Q: The target is cell division cycle protein 23-like protein: MAHLAHKAVQINKYRPETCCVIGNYYSIRGEHQKAILYFQRALKLNPKYLSAWTLMGHEFMELKNTNAAIQSYRQAVEVNRRDFRAWYGLGQAYEIIKMPFYGLHYYKIATQLRPYDSRMLLLLVKHMRNSIKSLMQ

The starting nanobody, numbered sequentially along its chain, is: QVQLQESGGGLVQAGGSLRLSCAASGISLINSRLAWYRQTPGKQRERIAIIYPFGLDLYVDSVKGRFTISRDDAKNTMYLQMNSLIPEDTAVYYCNLRRLLPIPSEEFWGRGTQVTVSS

A: All structures and binding effects discussed here are predictions, not measurements.

Q: Is the variant with binder substitutions Y52N and I103P a weaker or stronger partner for the target?

A: Weaker, the prediction suggests. In the starting design, our reference, CDR2 residue Y52 rests against target H58 and hydrogen-bonds to target E62, while CDR3 residue I103 meets target I96. The variant cannot be placed reliably, and neither substitution can be blamed alone.

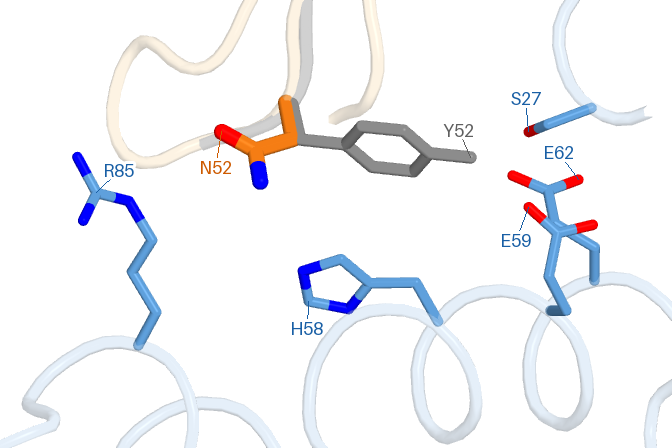
Y52N overlaid on the reference pose, with the old side chain gray, the new one orange, and target H58, E62 and neighbors blue. Here and below, any dashes link polar atoms that lie close in one sampled model; the text counts only contacts that most of the models share.

Q: Rate R33Y as positive, negative, or null for affinity.

A: Negative, as modelled. Binder R33, in CDR1, forms a salt bridge with target E62. The variant's pose is uncertain, but tyrosine lacks the charge for that pairing, a plausible cause.

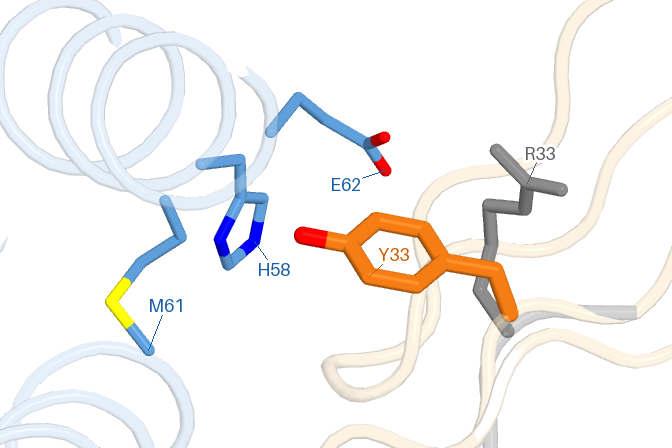
R33Y overlaid on the reference pose near target H58, M61 and E62.

Q: Where does P53Y land relative to the reference?

A: Below it, by prediction. Binder P53, in CDR2, nestles against target Y88. No dependable pose emerges with tyrosine, which may be too bulky or leave the loop less constrained.

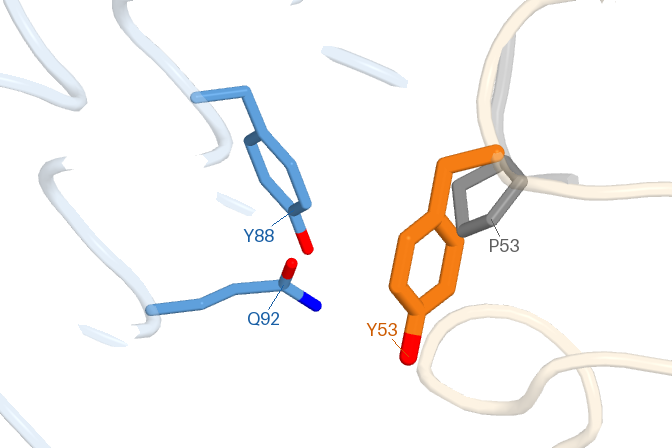
P53Y beside target Y88 and Q92.

Q: Does Y59F cost us anything in binding?

A: No, predicted binding holds, and the reference stays. Either ring at this CDR2 position only grazes target I28, so the hydroxyl seems dispensable. Elsewhere, binder L56 gains contact with target H58, and binder D73 loses its salt bridge to target R119.

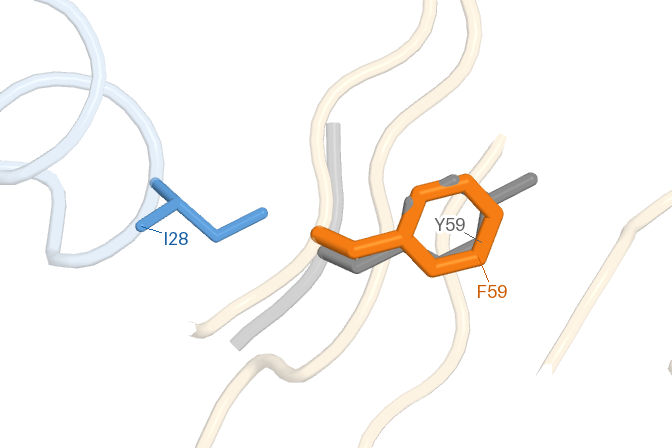
Y59F beside target I28.

Q: Does G55N make a weaker or stronger partner?

A: Much weaker, in the prediction. Binder G55, in CDR2, just brushes target R85, and the variant has no trustworthy pose. That light contact explains little; the loop may need glycine's small size or unusual backbone angles.

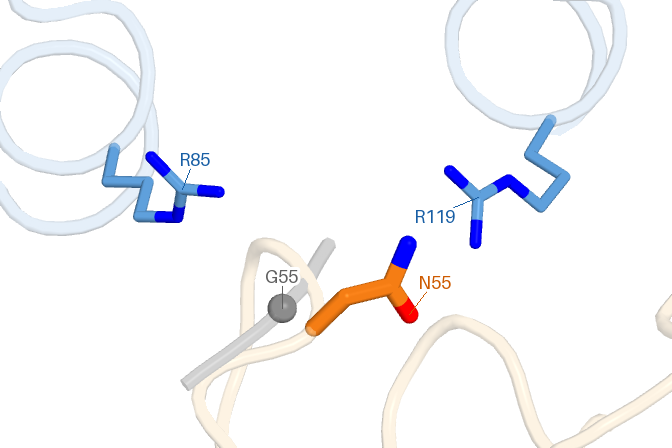
G55N overlaid on the reference pose near target R85 and R119.

Q: Is P102A positive, negative, or null for affinity?

A: Positive, as computed, and this variant becomes the reference. CDR3 residue P102 has no lasting target contact, whereas A102 and nearby binder L100 both gain backbone hydrogen bonds to target K64. Removing proline's ring may let the loop settle there. Binder R71 also escapes the like charge of target R119, though binder D73 loses its contacts with that arginine.

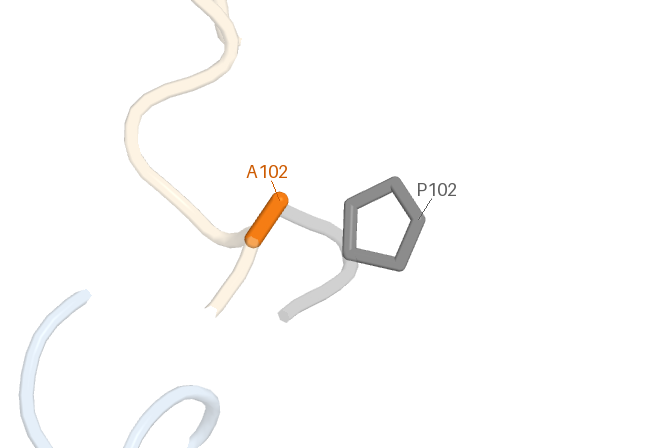
P102A, with no target residue close enough to draw.

Q: Where does R98K land against this reference?

A: On par, by prediction, so it is not kept. Both side chains at this CDR3 position form a salt bridge with target E62, suggesting that either positive group serves, although only arginine also bonds to that residue's backbone.

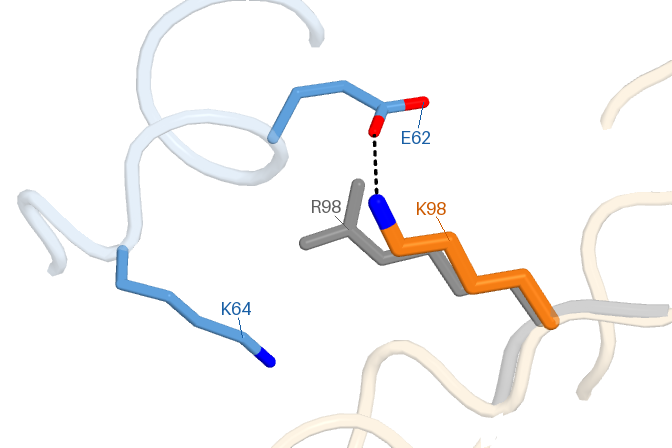
R98K near target E62 and K64.

Q: Do L56W and L100M together cost any binding?

A: No, they gain predicted binding, and both enter the reference. In CDR2, L56 touches target L55, while the broader W56 covers target L55 and H58. Binder position 100 keeps its backbone hydrogen bond to target K64. The extra packing could explain the gain, but neither substitution is tested alone.

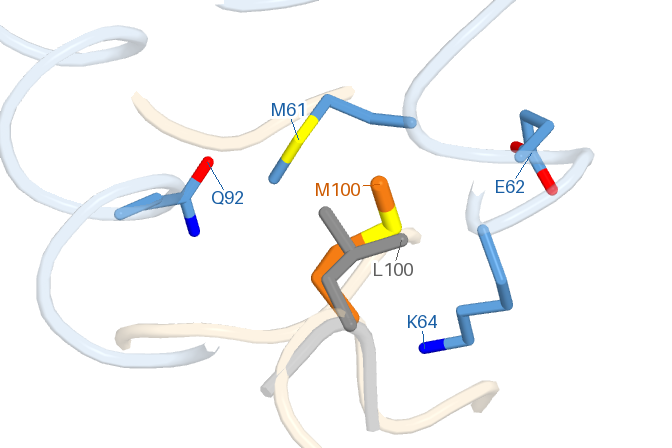
L100M among target M61, E62, K64 and Q92.

Q: Is the variant with S28G and Y59I weaker or stronger?

A: Weaker, as modelled. CDR1 residue S28 skims target K126, and binder Y59 skims target I28; neither replacement holds a steady contact. Binder L101 also parts from target I96, although binder D73 regains its salt bridge to target R119. Altered loop support may be responsible, through either substitution.

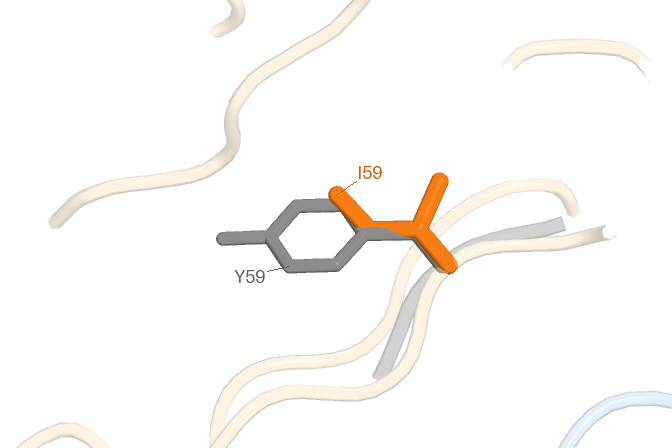
Y59I, with no target residue near enough to show.

Q: Rate F54D as positive, negative, or null.

A: Positive for predicted affinity, giving a new reference. CDR2 residue F54 lies among target F84, Y88, R119, M120 and L123, with a backbone hydrogen bond to target R85. D54 instead hydrogen-bonds to target H58, sits against target R85 and Y88, and makes a backbone hydrogen bond to target R119. Binder N31 gains a hydrogen bond to target Q92, and binder Y52 gains packing against target H58. The nearby arginines may welcome a negative charge, though no salt bridge appears.

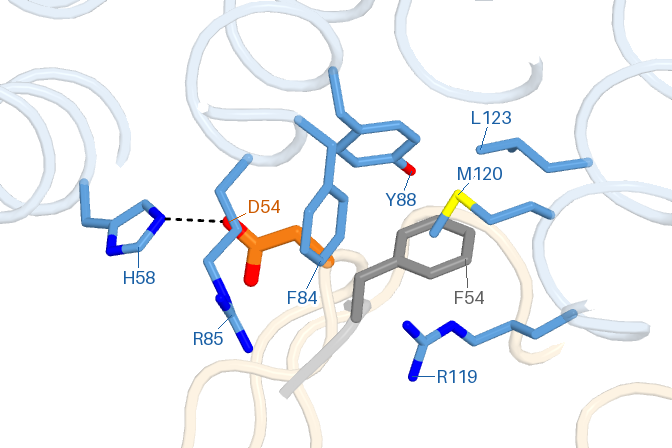
F54D amid target residues including H58, R85, Y88 and R119.

Q: Where does R98K combined with I103P land?

A: Below the reference, by prediction. Binder K98 preserves the salt bridge to target E62, but proline gives up isoleucine's hydrophobic contact with target I96. Binder L101 loses target Q92, and binder A102 loses its bond to target K64, suggesting a disturbed CDR3.

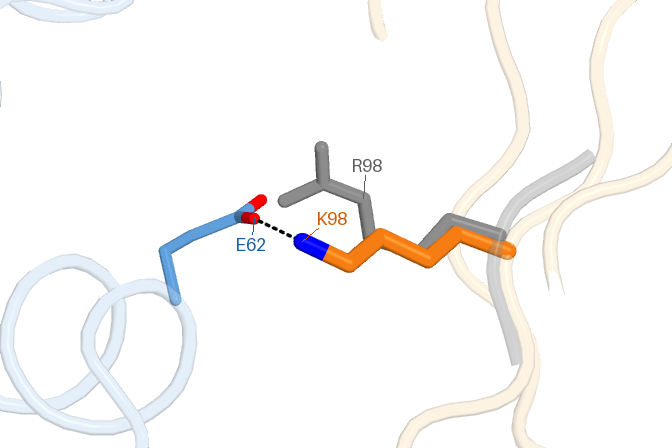
R98K beside target E62.

Q: Does R98K alone cost anything on this reference?

A: No, computed binding holds, and the reference is unchanged. The salt bridge to target E62 persists, and binder S105 gains a hydrogen bond to target K64. This points to I103P, alone or in combination, as the source of the preceding loss.

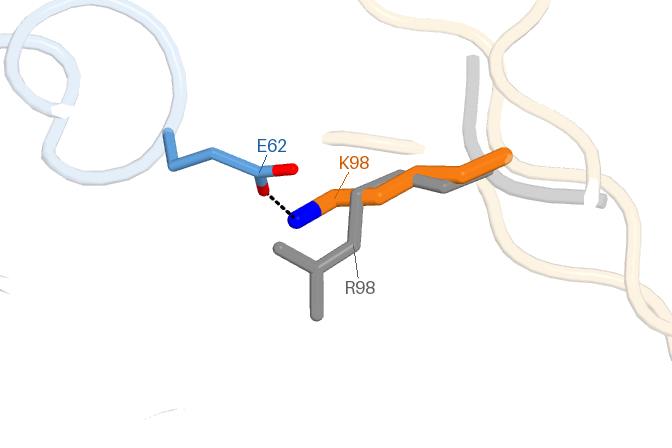
R98K and target E62.

Q: Does R99D with I103P make a weaker or stronger partner?

A: Apparently neither, in the prediction, and the pair is not kept. Binder position 99 only brushes target K64 with either charge. P103 again loses target I96, and binder N31 loses its hydrogen bonds to target Y88 and Q92. The contacts do not explain why these losses are tolerated.

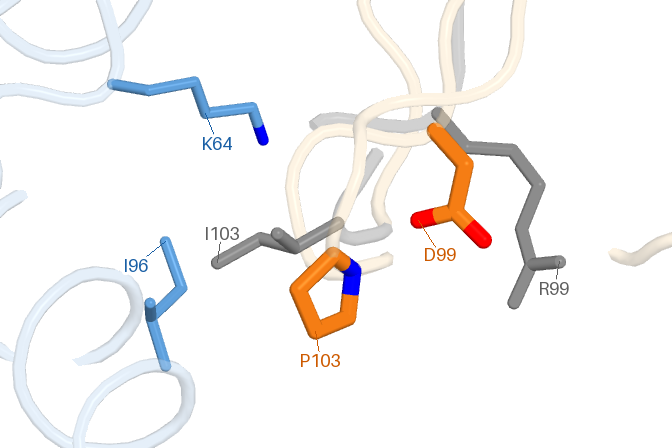
I103P and R99D near target K64 and I96.

Q: How would you rate R98L with S105P for affinity?

A: Strongly negative, as modelled. The pose shifts: binder position 98 trades its salt bridge to target E62 for contact with target R81, and binder position 105 moves from grazing target K64 to lying against target W87 and I109. Binder N31 and Y52 lose contacts too. Lost charge may contribute, but so may the proline.

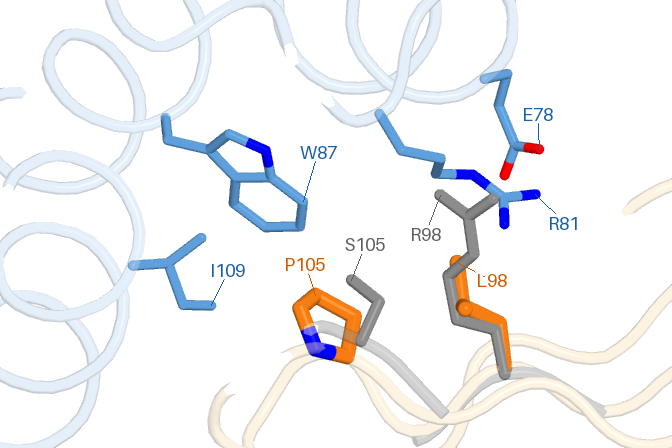
R98L and S105P near target E78, R81, W87 and I109, with the old binder overlaid on the new pose.

Q: Where does Y52L with M100L land?

A: Far below the reference, by prediction. Binder Y52 lies against target H58 and E62 and hydrogen-bonds to the latter, while binder M100 has a backbone bond to target K64. The variant has no reliable pose. Since leucine at 100 makes that same bond in earlier designs, losing tyrosine is the likelier cause, though it is not isolated.

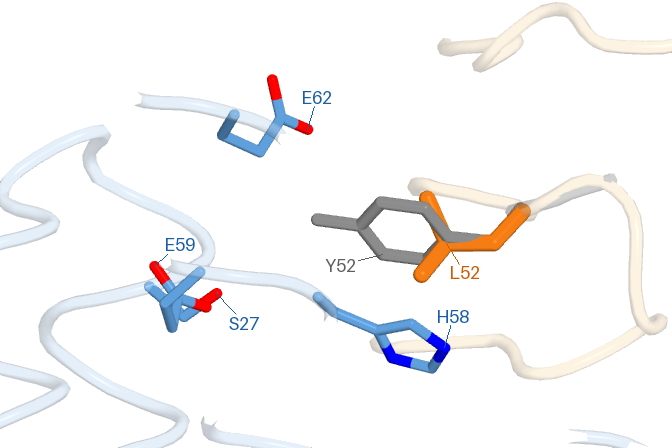
Y52L overlaid on the reference pose near target S27, H58, E59 and E62.

Q: Does N31D cost us any binding?

A: No cost is predicted, but no gain, so asparagine stays. This CDR1 position exchanges hydrogen bonds to target Y88 and Q92 for a salt bridge to target K126, while binder Y52 loses contact with target H58. The changes may roughly cancel.

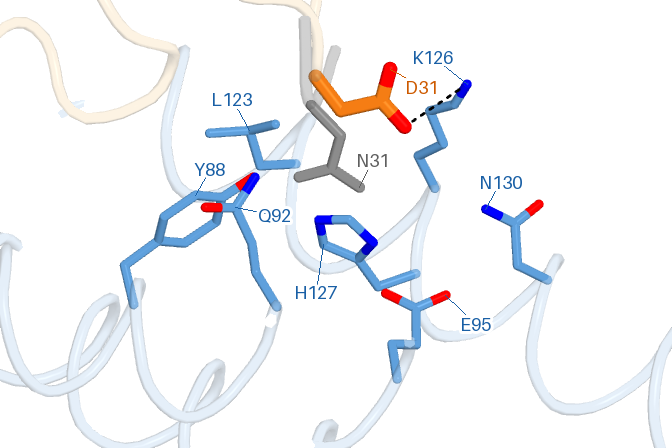
N31D among target residues including Y88, Q92 and K126.

Q: Is the R33K variant a weaker or stronger partner?

A: Much weaker, as computed. Lysine still forms a salt bridge with target E62, yet binder A102 loses its bond to target K64 and binder I103 leaves target I96. Charge alone seems insufficient; with tyrosine also unfavorable, arginine's reach and flat, branched tip may matter.

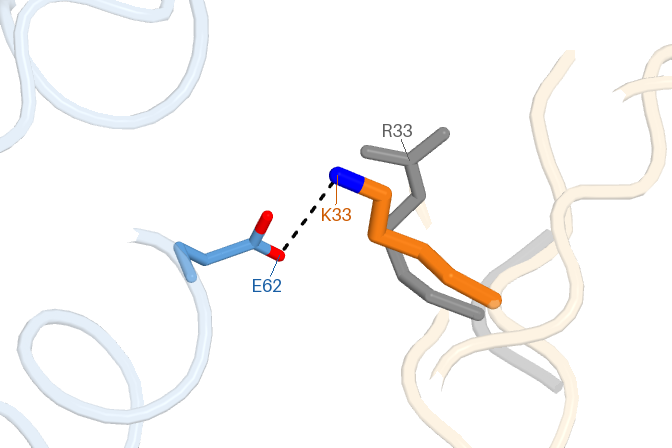
R33K beside target E62.

Q: Which design comes out best overall?

A: The one carrying F54D, L56W, L100M and P102A, predicted to bind far better than the start and with a confidently modelled interface: QVQLQESGGGLVQAGGSLRLSCAASGISLINSRLAWYRQTPGKQRERIAIIYPDGWDLYVDSVKGRFTISRDDAKNTMYLQMNSLIPEDTAVYYCNLRRMLAIPSEEFWGRGTQVTVSS

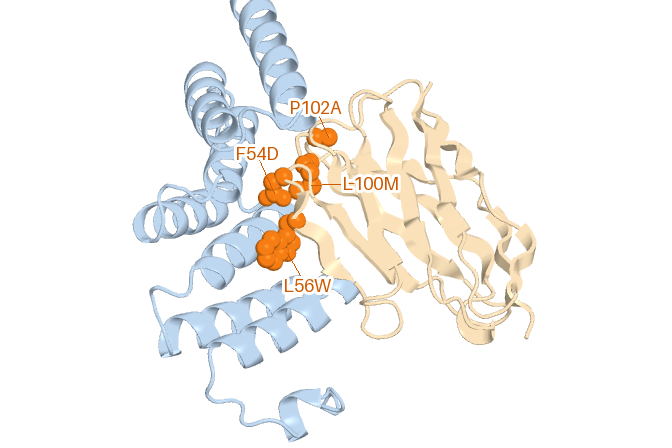
The final complex, with the target pale blue, the binder pale orange and the changed side chains as orange spheres.

Q: What does this target want from a binder?

A: The predictions favor surrounding target E62 with binder arginine at 33, tyrosine at 52, and arginine or lysine at 98. In CDR2, they favor proline at 53, aspartate at 54 near target H58 and R85, and glycine at 55. Tryptophan at 56, covering target L55 and H58, is favored together with methionine at 100.

In CDR3, they favor alanine at 102, with backbone bonds to target K64, while binder L101 and I103 supply hydrophobic contact with target I96. Binder position 31 accepts asparagine or aspartate, and 59 either tyrosine or phenylalanine.

They argue against the replacements tried at binder 33, 53 and 55 and, from paired substitutions only, against removing Y52 or the charge at 98. Proline is disfavored at binder 102, and no variant with it at 103 or 105 improves predicted binding.